# Side-chain replacements in a minibinder against a clostridial methyltransferase

The starting design was a 72-residue minibinder with three helices, lying against a mostly helical surface of a methyltransferase from Clostridia (possibly one domain of the enzyme). All structures and effects on binding here were computed, not measured.

Target sequence: MAIREKIINAIIKGNASEVKSLVEVGLQLDLTPREIIDSALLPGIINIGEKFKQNRLLIPDVLMASRAIQAGFYTLEPVMKETAQEIGPKVVIGTVAGDLHDIGKQLLVMMLQGAGMKVIDLGIDVPAEVFVKAVQEHHPDIVGMSALLTITMPALRETVDALERENLRQSVKVIVGGSPVTWDYAMGIGADGYADSAYESIGLIQSLLR

Starting binder: SILDFFMKGFENENLKELKEFYDDFEEEVEELEEEEEEEEEEPESPLKRARVMKEIYFQLNLQVFYYFRLLQ

The predicted pose of the binder on its target:
């Protein structure tokens, strides 16, 4: 009882380290991650929204509270992963070699995860051999690659070719995207699909994996 | 809203309320954008406040969906 109220107050104050410590105390008191989420984290999120609508919080206050909420979920994540089942599709994603754009990838990861997918994010500037190693290690259902510059588009083909040389191409579905990438180019390099947005990626993955 | 897609299979009153906050802020952004010709760079303008909250609540909803799926 008192612990849930303390967590909510720490969220409102935007104190991420306090939220982390209090969530740890909640776990030591045998509260489950679900109980902590339902009794403290979700109510804290709702409270921030109510206070903001009442003009009782400014934008910097809400940003700090959001970080504190994320600290709470991050603290719970290892405990939740110990019992999690791997039911949904496994997706390896990255931006190809020579491409340093990370715009929208964090949102894409969140959307795929929210849809029930297990995402392995390789980051940016990912060479073909790193994609190959990730497929060998993780055995994903999907490899997603983006190229956001015309000059980095050839790296998409290089990665598909590397998967073929390693006899991995048939074990995965390959999806490509990025603003310069077209459907014709994607098909021409031997990809299985093309997605123009994060939302379209979810539908495409589900279609490819039936 | 787009979050309806993610709500399938969940029955939780806090989650429904969280989605309602997002829907409210989304509607507010749409209304304010229709009323304004140009946005001013004020730190706490009604439009800027609504946009920040829409973005934050969208991300929070997605994070909560992810963690609830981990608990399945």
């Amino acid at each position: 009882m008192a612990i849930r109220e303390k967590i909510i107050n720490a969220i409102i104050k935007g104190n991420a380290s306090e939220v982390k410590s209090l969530v740890e105390v909640g776990l030591q008191l045998d509260l489950t991650p679900r109980e902590i989420i339902d009794s403290a984290l979700l109510p804290g999120i709702i409270n921030i929204g109510e206070k903001f609508k009442q003009n009782r919080l400014l934008i910097p206050d809400v940003l700090m509270a959001s970080r504190a909420i994320q600290a709470g979920f991050y603290t719970l994540e290892p405990v939740m992963k110990e019992t999690a089942q791997e039911i949904g599709p496994k997706v390896v994603i990255g931006t190809v070699a020579g491409d340093l754009h990370d715009i929208g990838k964090q949102l894409l990861v969140m959307m795929l995860q929210g849809a029930g997918m297990k995402v392995i994010d390789l980051g940016i500037d990912v060479p073909a051999e790193v994609f190959v190693k990730a497929v060998q290690e993780h055995h994903p259902d999907i490899v997603g690659m983006s190229a956001l510059l015309t000059i980095t588009m050839p790296a998409l083909r290089e990665t598909v070719d590397a998967l073929e040389r390693e006899n991995l191409r048939q074990s995965v579905k390959v999806i490509v995207g990025g603003s310069p990438v077209t459907w014709d180019y994607a098909m021409g390099i031997g990809a299985d699909g093309y997605a123009d947005s994060a939302y379209e990626s979810i539908g495409l993955i589900q279609s490819l994996l039936r | 809203s787009i979050l309806d897609f993610f709500m399938k299979g969940f029955e939780n009153e806090n989650l429904k309320e969280l989605k309602e906050f997002y829907d409210d802020f989304e509607e507010e952004v749409e209304e304010l954008e229709e009323e304004e010709e140009e946005e001013e760079e004020e730190p706490e303008s009604p439009l800027k406040r609504a946009r920040v909250m829409k973005e934050i609540y969208f991300q929070l909803n997605l994070q909560v969906f992810y963690y609830f799926r981990l608990l399945q």

The binder's third helix ran the length of the site, from target Ile59 past Ile45 and Met110 to Phe73 and Met80. Its second helix lay along the target from Leu42 to Lys53, and its first touched target Ala115 and Ile202. Each step replaced binder residues in the working design, meaning the best one so far.

## 1. Leu18 to Ile, Leu62 to Phe, Phe65 to Leu

These replacements were predicted to strengthen binding, and all were kept. Leu18 had touched only target Ile45, whereas Ile18 also reached target Leu42 and Ile46. Phe62 stayed against target Met110 and Met111 and added Gly114, which binder Leu65 also touched. Glycine leaves room for a ring, so moving the aromatic group may have improved the fit, although no replacement was tested alone. Binder Phe5 and Phe6 gave up some packing.

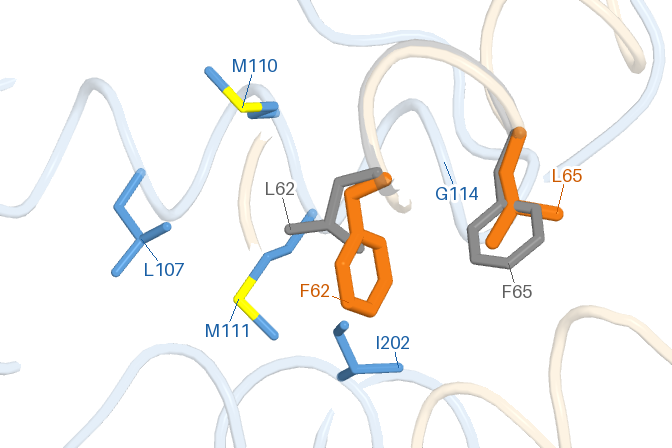
Leu62 to Phe and Phe65 to Leu near target Met110, Met111 and Gly114, with old side chains gray, new ones orange and target residues blue. These views use one predicted model apiece and draw its polar contacts as dashes; the discussion ignores those that don't recur across predictions.

## 2. Ile18 to Lys, Phe58 to Met, Tyr67 to Arg

Predicted binding was greatly reduced, and the working design stayed as it was. The variant could not be placed reliably, leaving only the old contacts as clues. Ile18 had sat among aliphatic side chains, Phe58 on target Leu107, Met111 and Tyr199, and Tyr67 on target Phe73 and Met80 with a hydrogen bond to Glu77. Putting charges into largely nonpolar surroundings at 18 and 67 was plausibly costly.

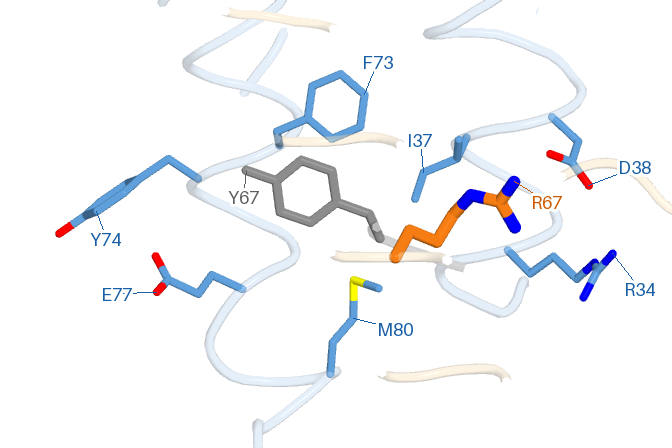
Tyr67 to Arg, with target Phe73, Glu77 and Met80.

## 3. Phe5 to Glu, Tyr57 to Met, Phe58 to Met

Predicted binding was essentially unchanged, and the set was not adopted. Met57 still touched target Ile45 but lacked the hydroxyl for tyrosine's hydrogen bonds to the target backbone at Ile45 and Gly49. Met58 retained only target Met111. Phe5 had grazed target Gln206, while Glu5 made no lasting contact. Either these losses mattered little or the replacements offset one another.

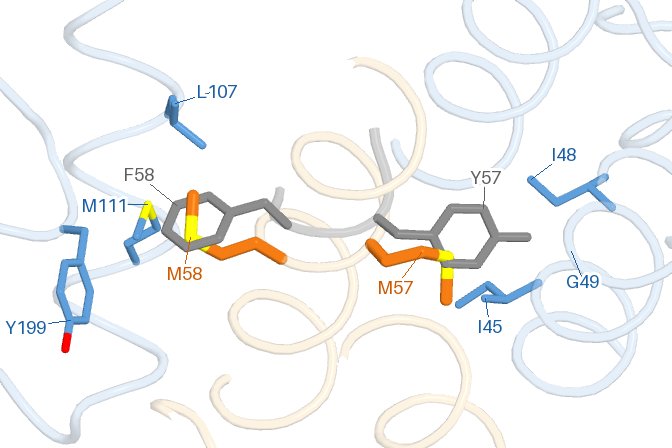
Tyr57 to Met and Phe58 to Met, with target Ile45, Gly49, Leu107 and Met111.

## 4. Leu15 to Ala, Glu44 to Lys, Arg49 to Lys

The modelled interaction got much weaker, with no dependable structure, and the set was dropped. Leu15 had no regular partner, but Glu44 had hydrogen-bonded to the backbone of target Ile59. Arg49 had bonded to target Asn55 and the backbone of Phe52 and Leu57. Lysine keeps arginine's charge but lacks its flat array of donors, so disruption of this network was a likely cause.

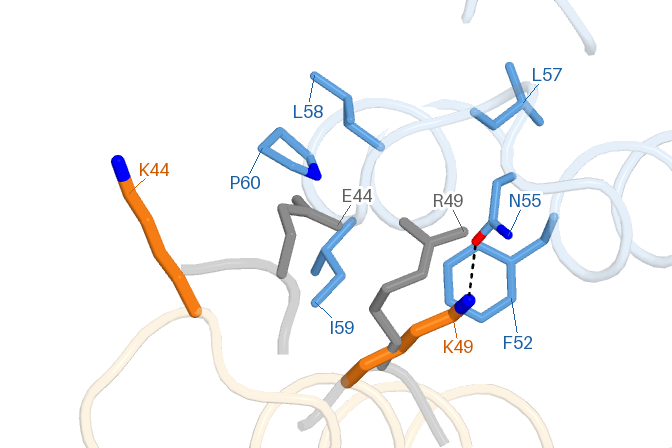
Arg49 to Lys and Glu44 to Lys, with target Phe52, Asn55, Leu57 and Ile59.

## 5. Phe25 to Leu, Phe68 to Pro, Leu70 to Phe

This step was predicted to destabilize the complex severely and was discarded. Leu25 lost the ring's contacts with target Phe52 and Lys53, and Pro68 lost target Leu42. Phe70 touched target Ala84 instead of Met80 and Lys81. The salt bridge from binder Asp24 to target Lys53 also disappeared. Proline cannot donate a backbone hydrogen bond, so it may additionally have distorted the third helix.

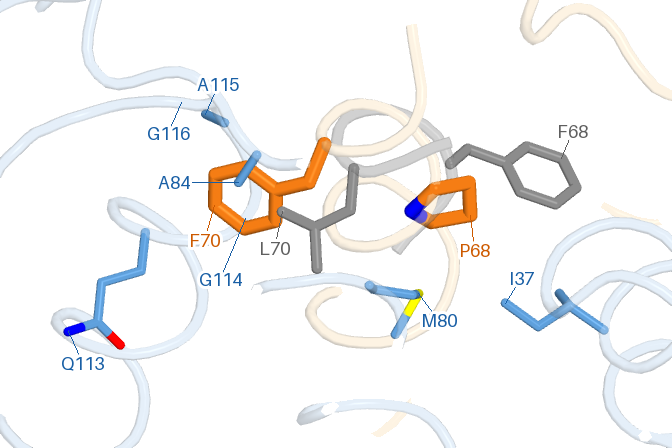
Leu70 to Phe and Phe68 to Pro, with target Ile37, Met80 and Ala84.

## 6. Tyr66 to Gln, Phe68 to Trp, Leu71 to Phe

Predicted binding was sharply reduced, so nothing was carried forward. Gln66 kept target Gln113 but lost the hydrogen bond to target Glu77, and neighbouring binder Tyr67 lost its own bond to that carboxylate. Trp68 touched target Arg34 instead of Leu42, while Phe71 kept target Met80 but left Arg34. The bulkier side chains may have unseated the helix end, compounding the loss of tyrosine.

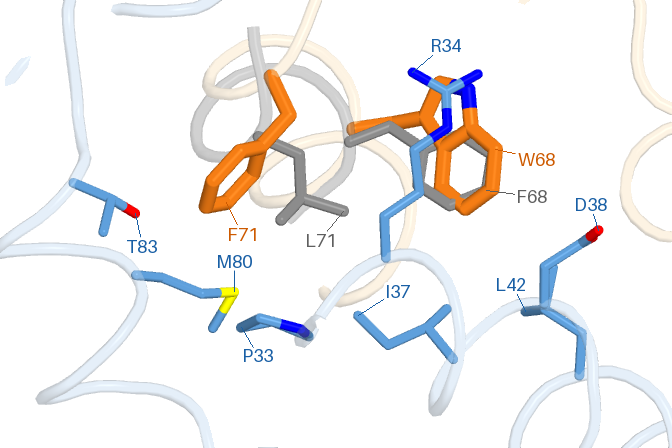
Leu71 to Phe and Phe68 to Trp, with target Arg34, Leu42 and Met80.

## 7. Phe21 to Ala, Tyr57 to Ala, Tyr67 to Asp

Together these were predicted to weaken binding greatly, and they were rejected. No trustworthy placement emerged. The alanines removed rings that had covered the target helix from Ile45 to Lys53, and Asp67 put a negative charge where tyrosine had bonded to target Glu77. Lost packing and charge repulsion could both have contributed.

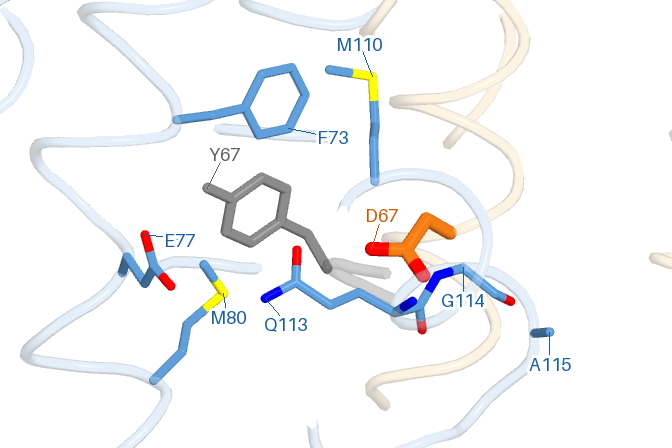
Tyr67 to Asp, with the variant laid onto the earlier design's pose near target Phe73, Glu77 and Met80.

## 8. Phe6 to Leu, Phe21 to Met, Val64 to Ile

The modelled interaction got stronger, making this the working design. Ile64 kept target Leu42 and exchanged Phe73 for Ile45. Met21 still covered target Ile46 and Gly49, though less of that helix than phenylalanine had, and Leu6 kept target Ala115 but lost Ile202. Binder Ile56 gained target Ser66. A more comfortable fit was possible, but the contacts did not clearly explain the gain.

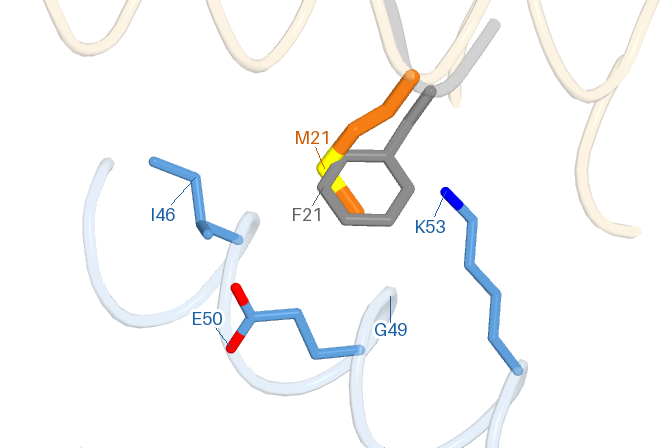
Phe21 to Met, with target Ile46, Gly49, Glu50 and Lys53.

## 9. Ile18 to Thr, Val52 to Tyr, Tyr67 to Ser

Predicted binding was reduced, and the design from step 8 stood. Thr18 no longer reached target Leu42. Ser67 remained near target Phe73 and Met80 but lost the hydrogen bond to Glu77, suggesting that a hydroxyl here needs tyrosine's reach. Tyr52 simply touched target Ile59, as valine had, finding no new partner for its extra bulk.

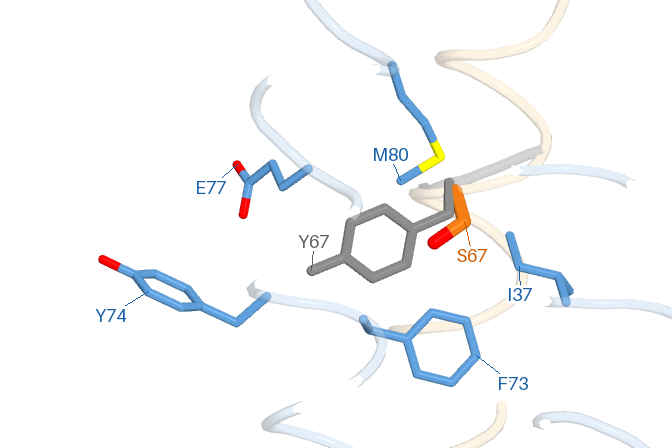
Tyr67 to Ser, with target Phe73, Glu77 and Met80.

## 10. Asn14 to Ala, Phe58 to Met, Leu65 to Phe

This combination was predicted to weaken binding and was left behind. Ala14 lost both the hydrogen bond to the backbone of target Asp38 and the contact with target Ile46, while binder Asn12 also released target Asp38. Met58 came away from target Leu107 and Met111, and Phe65 touched target Gly114 as leucine had. Since Met58 had appeared in the neutral step 3, the lost polar anchor was a reasonable but unproven suspect.

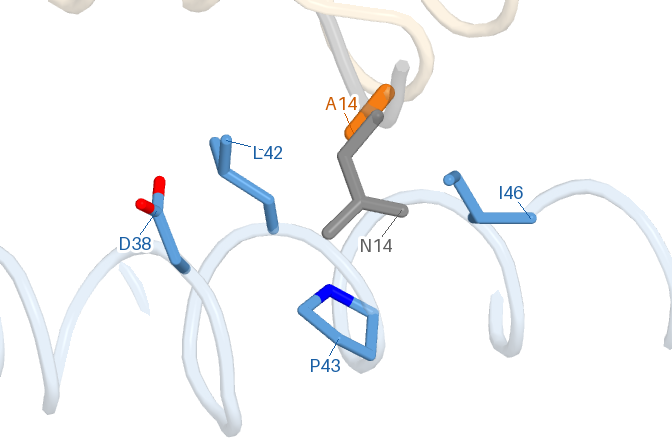
Asn14 to Ala, with target Asp38, Leu42 and Ile46.

## 11. Glu17 to Phe, Leu60 to Tyr, Leu70 to Phe

The modelled interaction became far weaker, and the variant was set aside. Some changes looked attractive: Phe17 removed a negative charge near target Glu50, and Tyr60 reached target Ile69 and hydrogen-bonded to Ser66. However, Phe70 again lost target Met80 and Lys81, and binder Gln63, Ile64 and Tyr66 each lost packing. The new rings may have kept the third helix from settling.

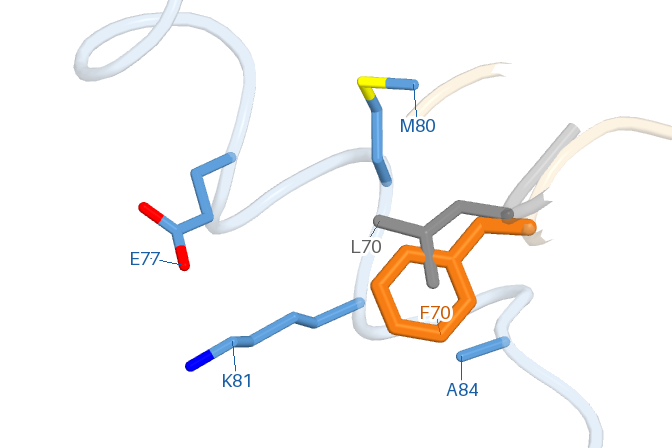
Leu70 to Phe, with target Met80, Lys81 and Ala84.

## 12. Leu60 to Val, Gln63 to Leu, Leu70 to Arg

These were predicted to destabilize the complex and were not retained. Val60 still touched target Ile45. Leu63 packed more widely but gave up a hydrogen bond to target Gln70. Arg70 formed a salt bridge with target Glu77 while leaving Lys81 and Ala84, and binder Gln59 and Phe62 lost target Met110. The new interactions apparently did not repay the losses.

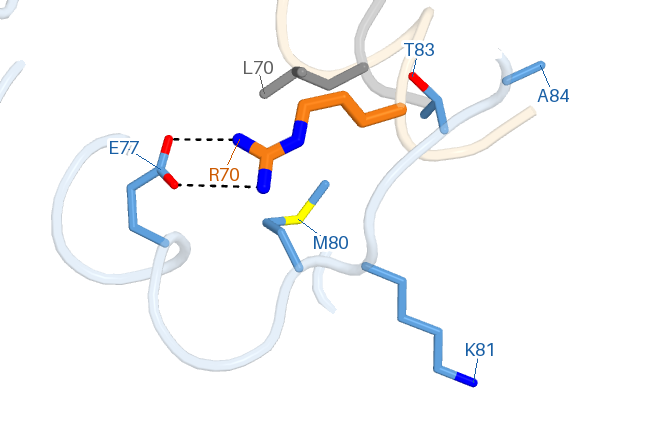
Leu70 to Arg, with target Glu77, Met80 and Thr83.

## 13. Phe5 to Glu

On its own, this replacement improved predicted binding and joined the working design. Phe5 had only brushed target Gln206, and Glu5 had no persistent partner, so direct contacts offered no explanation. Glutamate may suit a position outside the interface better than a hydrophobic ring. Elsewhere, binder Arg69 gained packing against target Gly114, and binder Leu70 against target Glu86. In hindsight, Glu5 may have masked a cost from the methionines in step 3.

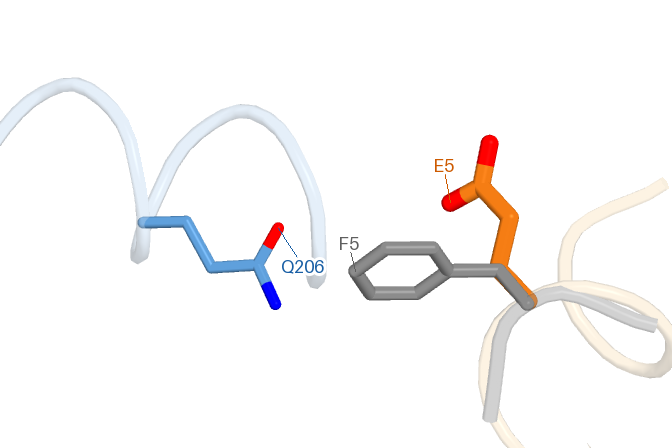
Phe5 to Glu, with target Gln206.

## 14. Glu44 to Gly, Leu60 to Met, Leu65 to Trp

Predicted binding was greatly reduced, so the working design was unchanged. Met60 added target Ser66 and Trp65 added target Met111, but Gly44 lost target Leu58 and Ile59, including the backbone hydrogen bond. Binder Arg49 also lost its bond to the backbone of target Phe52. As in step 4, a loosened grip around this target loop was a plausible cause, although crowding by the larger residues could not be excluded.

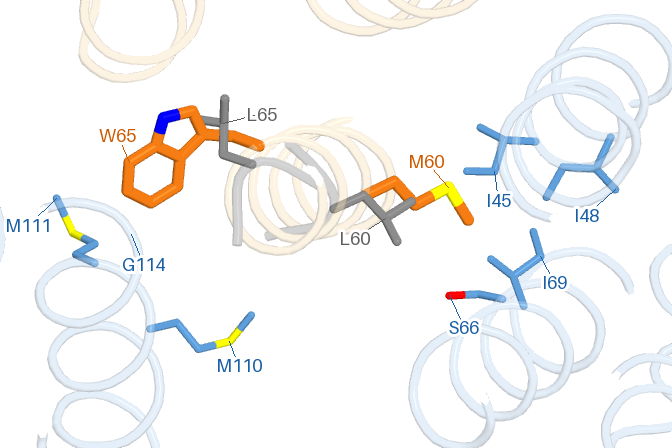
Leu60 to Met and Leu65 to Trp, with target Ile45, Ser66, Met111 and Gly114.

## 15. Glu17 to Lys, Phe58 to His, Tyr66 to Glu

This set was predicted to weaken binding severely and was dropped. Lys17 still touched target Ile46 but formed no salt bridge with Glu50. His58 lost target Leu107, Met111 and Tyr199, and Glu66 lost target Glu77 and Gln113. A polar ring probably suited the hydrophobic patch poorly, and target Glu77 may have repelled the new carboxylate.

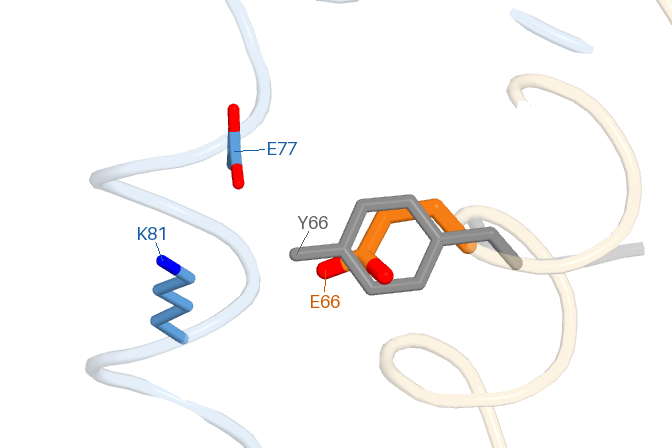
Tyr66 to Glu, with the old binder laid onto the new pose near target Glu77 and Lys81.

## 16. Glu55 to Phe

The modelled interaction got much weaker, and glutamate stayed. Glu55 had made no consistent target contact and the variant had no reliable placement, so contacts could not explain the result. The ring may have disturbed the binder's own fold or its orientation.

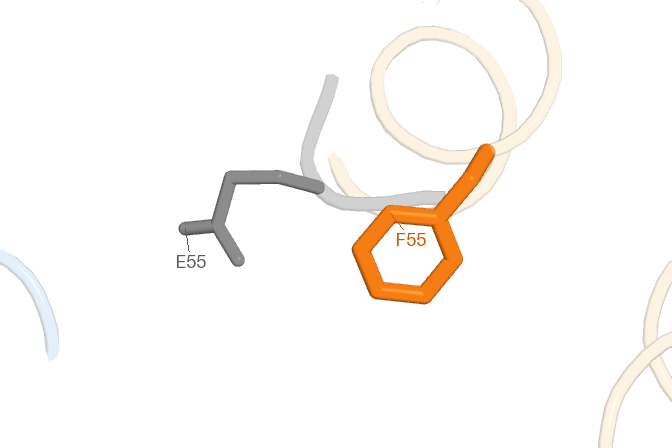
Glu55 to Phe, with the variant laid onto the earlier design's pose and no target residue close enough to draw.

## The final design and what the target wants

The best design came from step 13, with predicted binding much improved over the start and a confidently modelled interface. It carried Phe5 to Glu, Phe6 to Leu, Leu18 to Ile, Phe21 to Met, Leu62 to Phe, Val64 to Ile and Phe65 to Leu.

Final binder: SILDELMKGFENENLKEIKEMYDDFEEEVEELEEEEEEEEEEPESPLKRARVMKEIYFQLNFQILYYFRLLQ

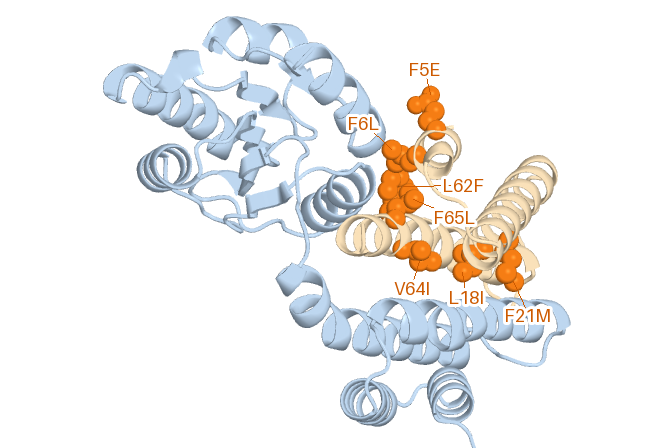
The final complex, with the target pale blue, the binder pale orange and side chains that differ from the start as orange spheres.

Most replacements came in groups, so individual preferences remain inferences. The predictions favored medium-sized hydrophobic residues at binder positions 18, 21, 60 and 64, facing the target's Leu42, Ile45 and Ile46 patch. They favored phenylalanines at 58 and 62 by target Met111, leucine at 65 by target Gly114, and leucine at 70 by target Met80.

Around that packing, they favored keeping specific hydrogen bonds: binder Asn12 and Asn14 to target Asp38, binder Glu44 and Arg49 to the target stretch from Phe52 to Ile59, and binder Tyr66 and Tyr67 to target Glu77. Away from direct contact, glutamate was preferred to phenylalanine at both 5 and 55, the only positions tested alone.

The predictions argued against sets that put polar residues at binder position 18, acids at 66 or 67, proline in the third helix, or extra bulk at 60, 65, 68 or 70, even when those sets created new contacts.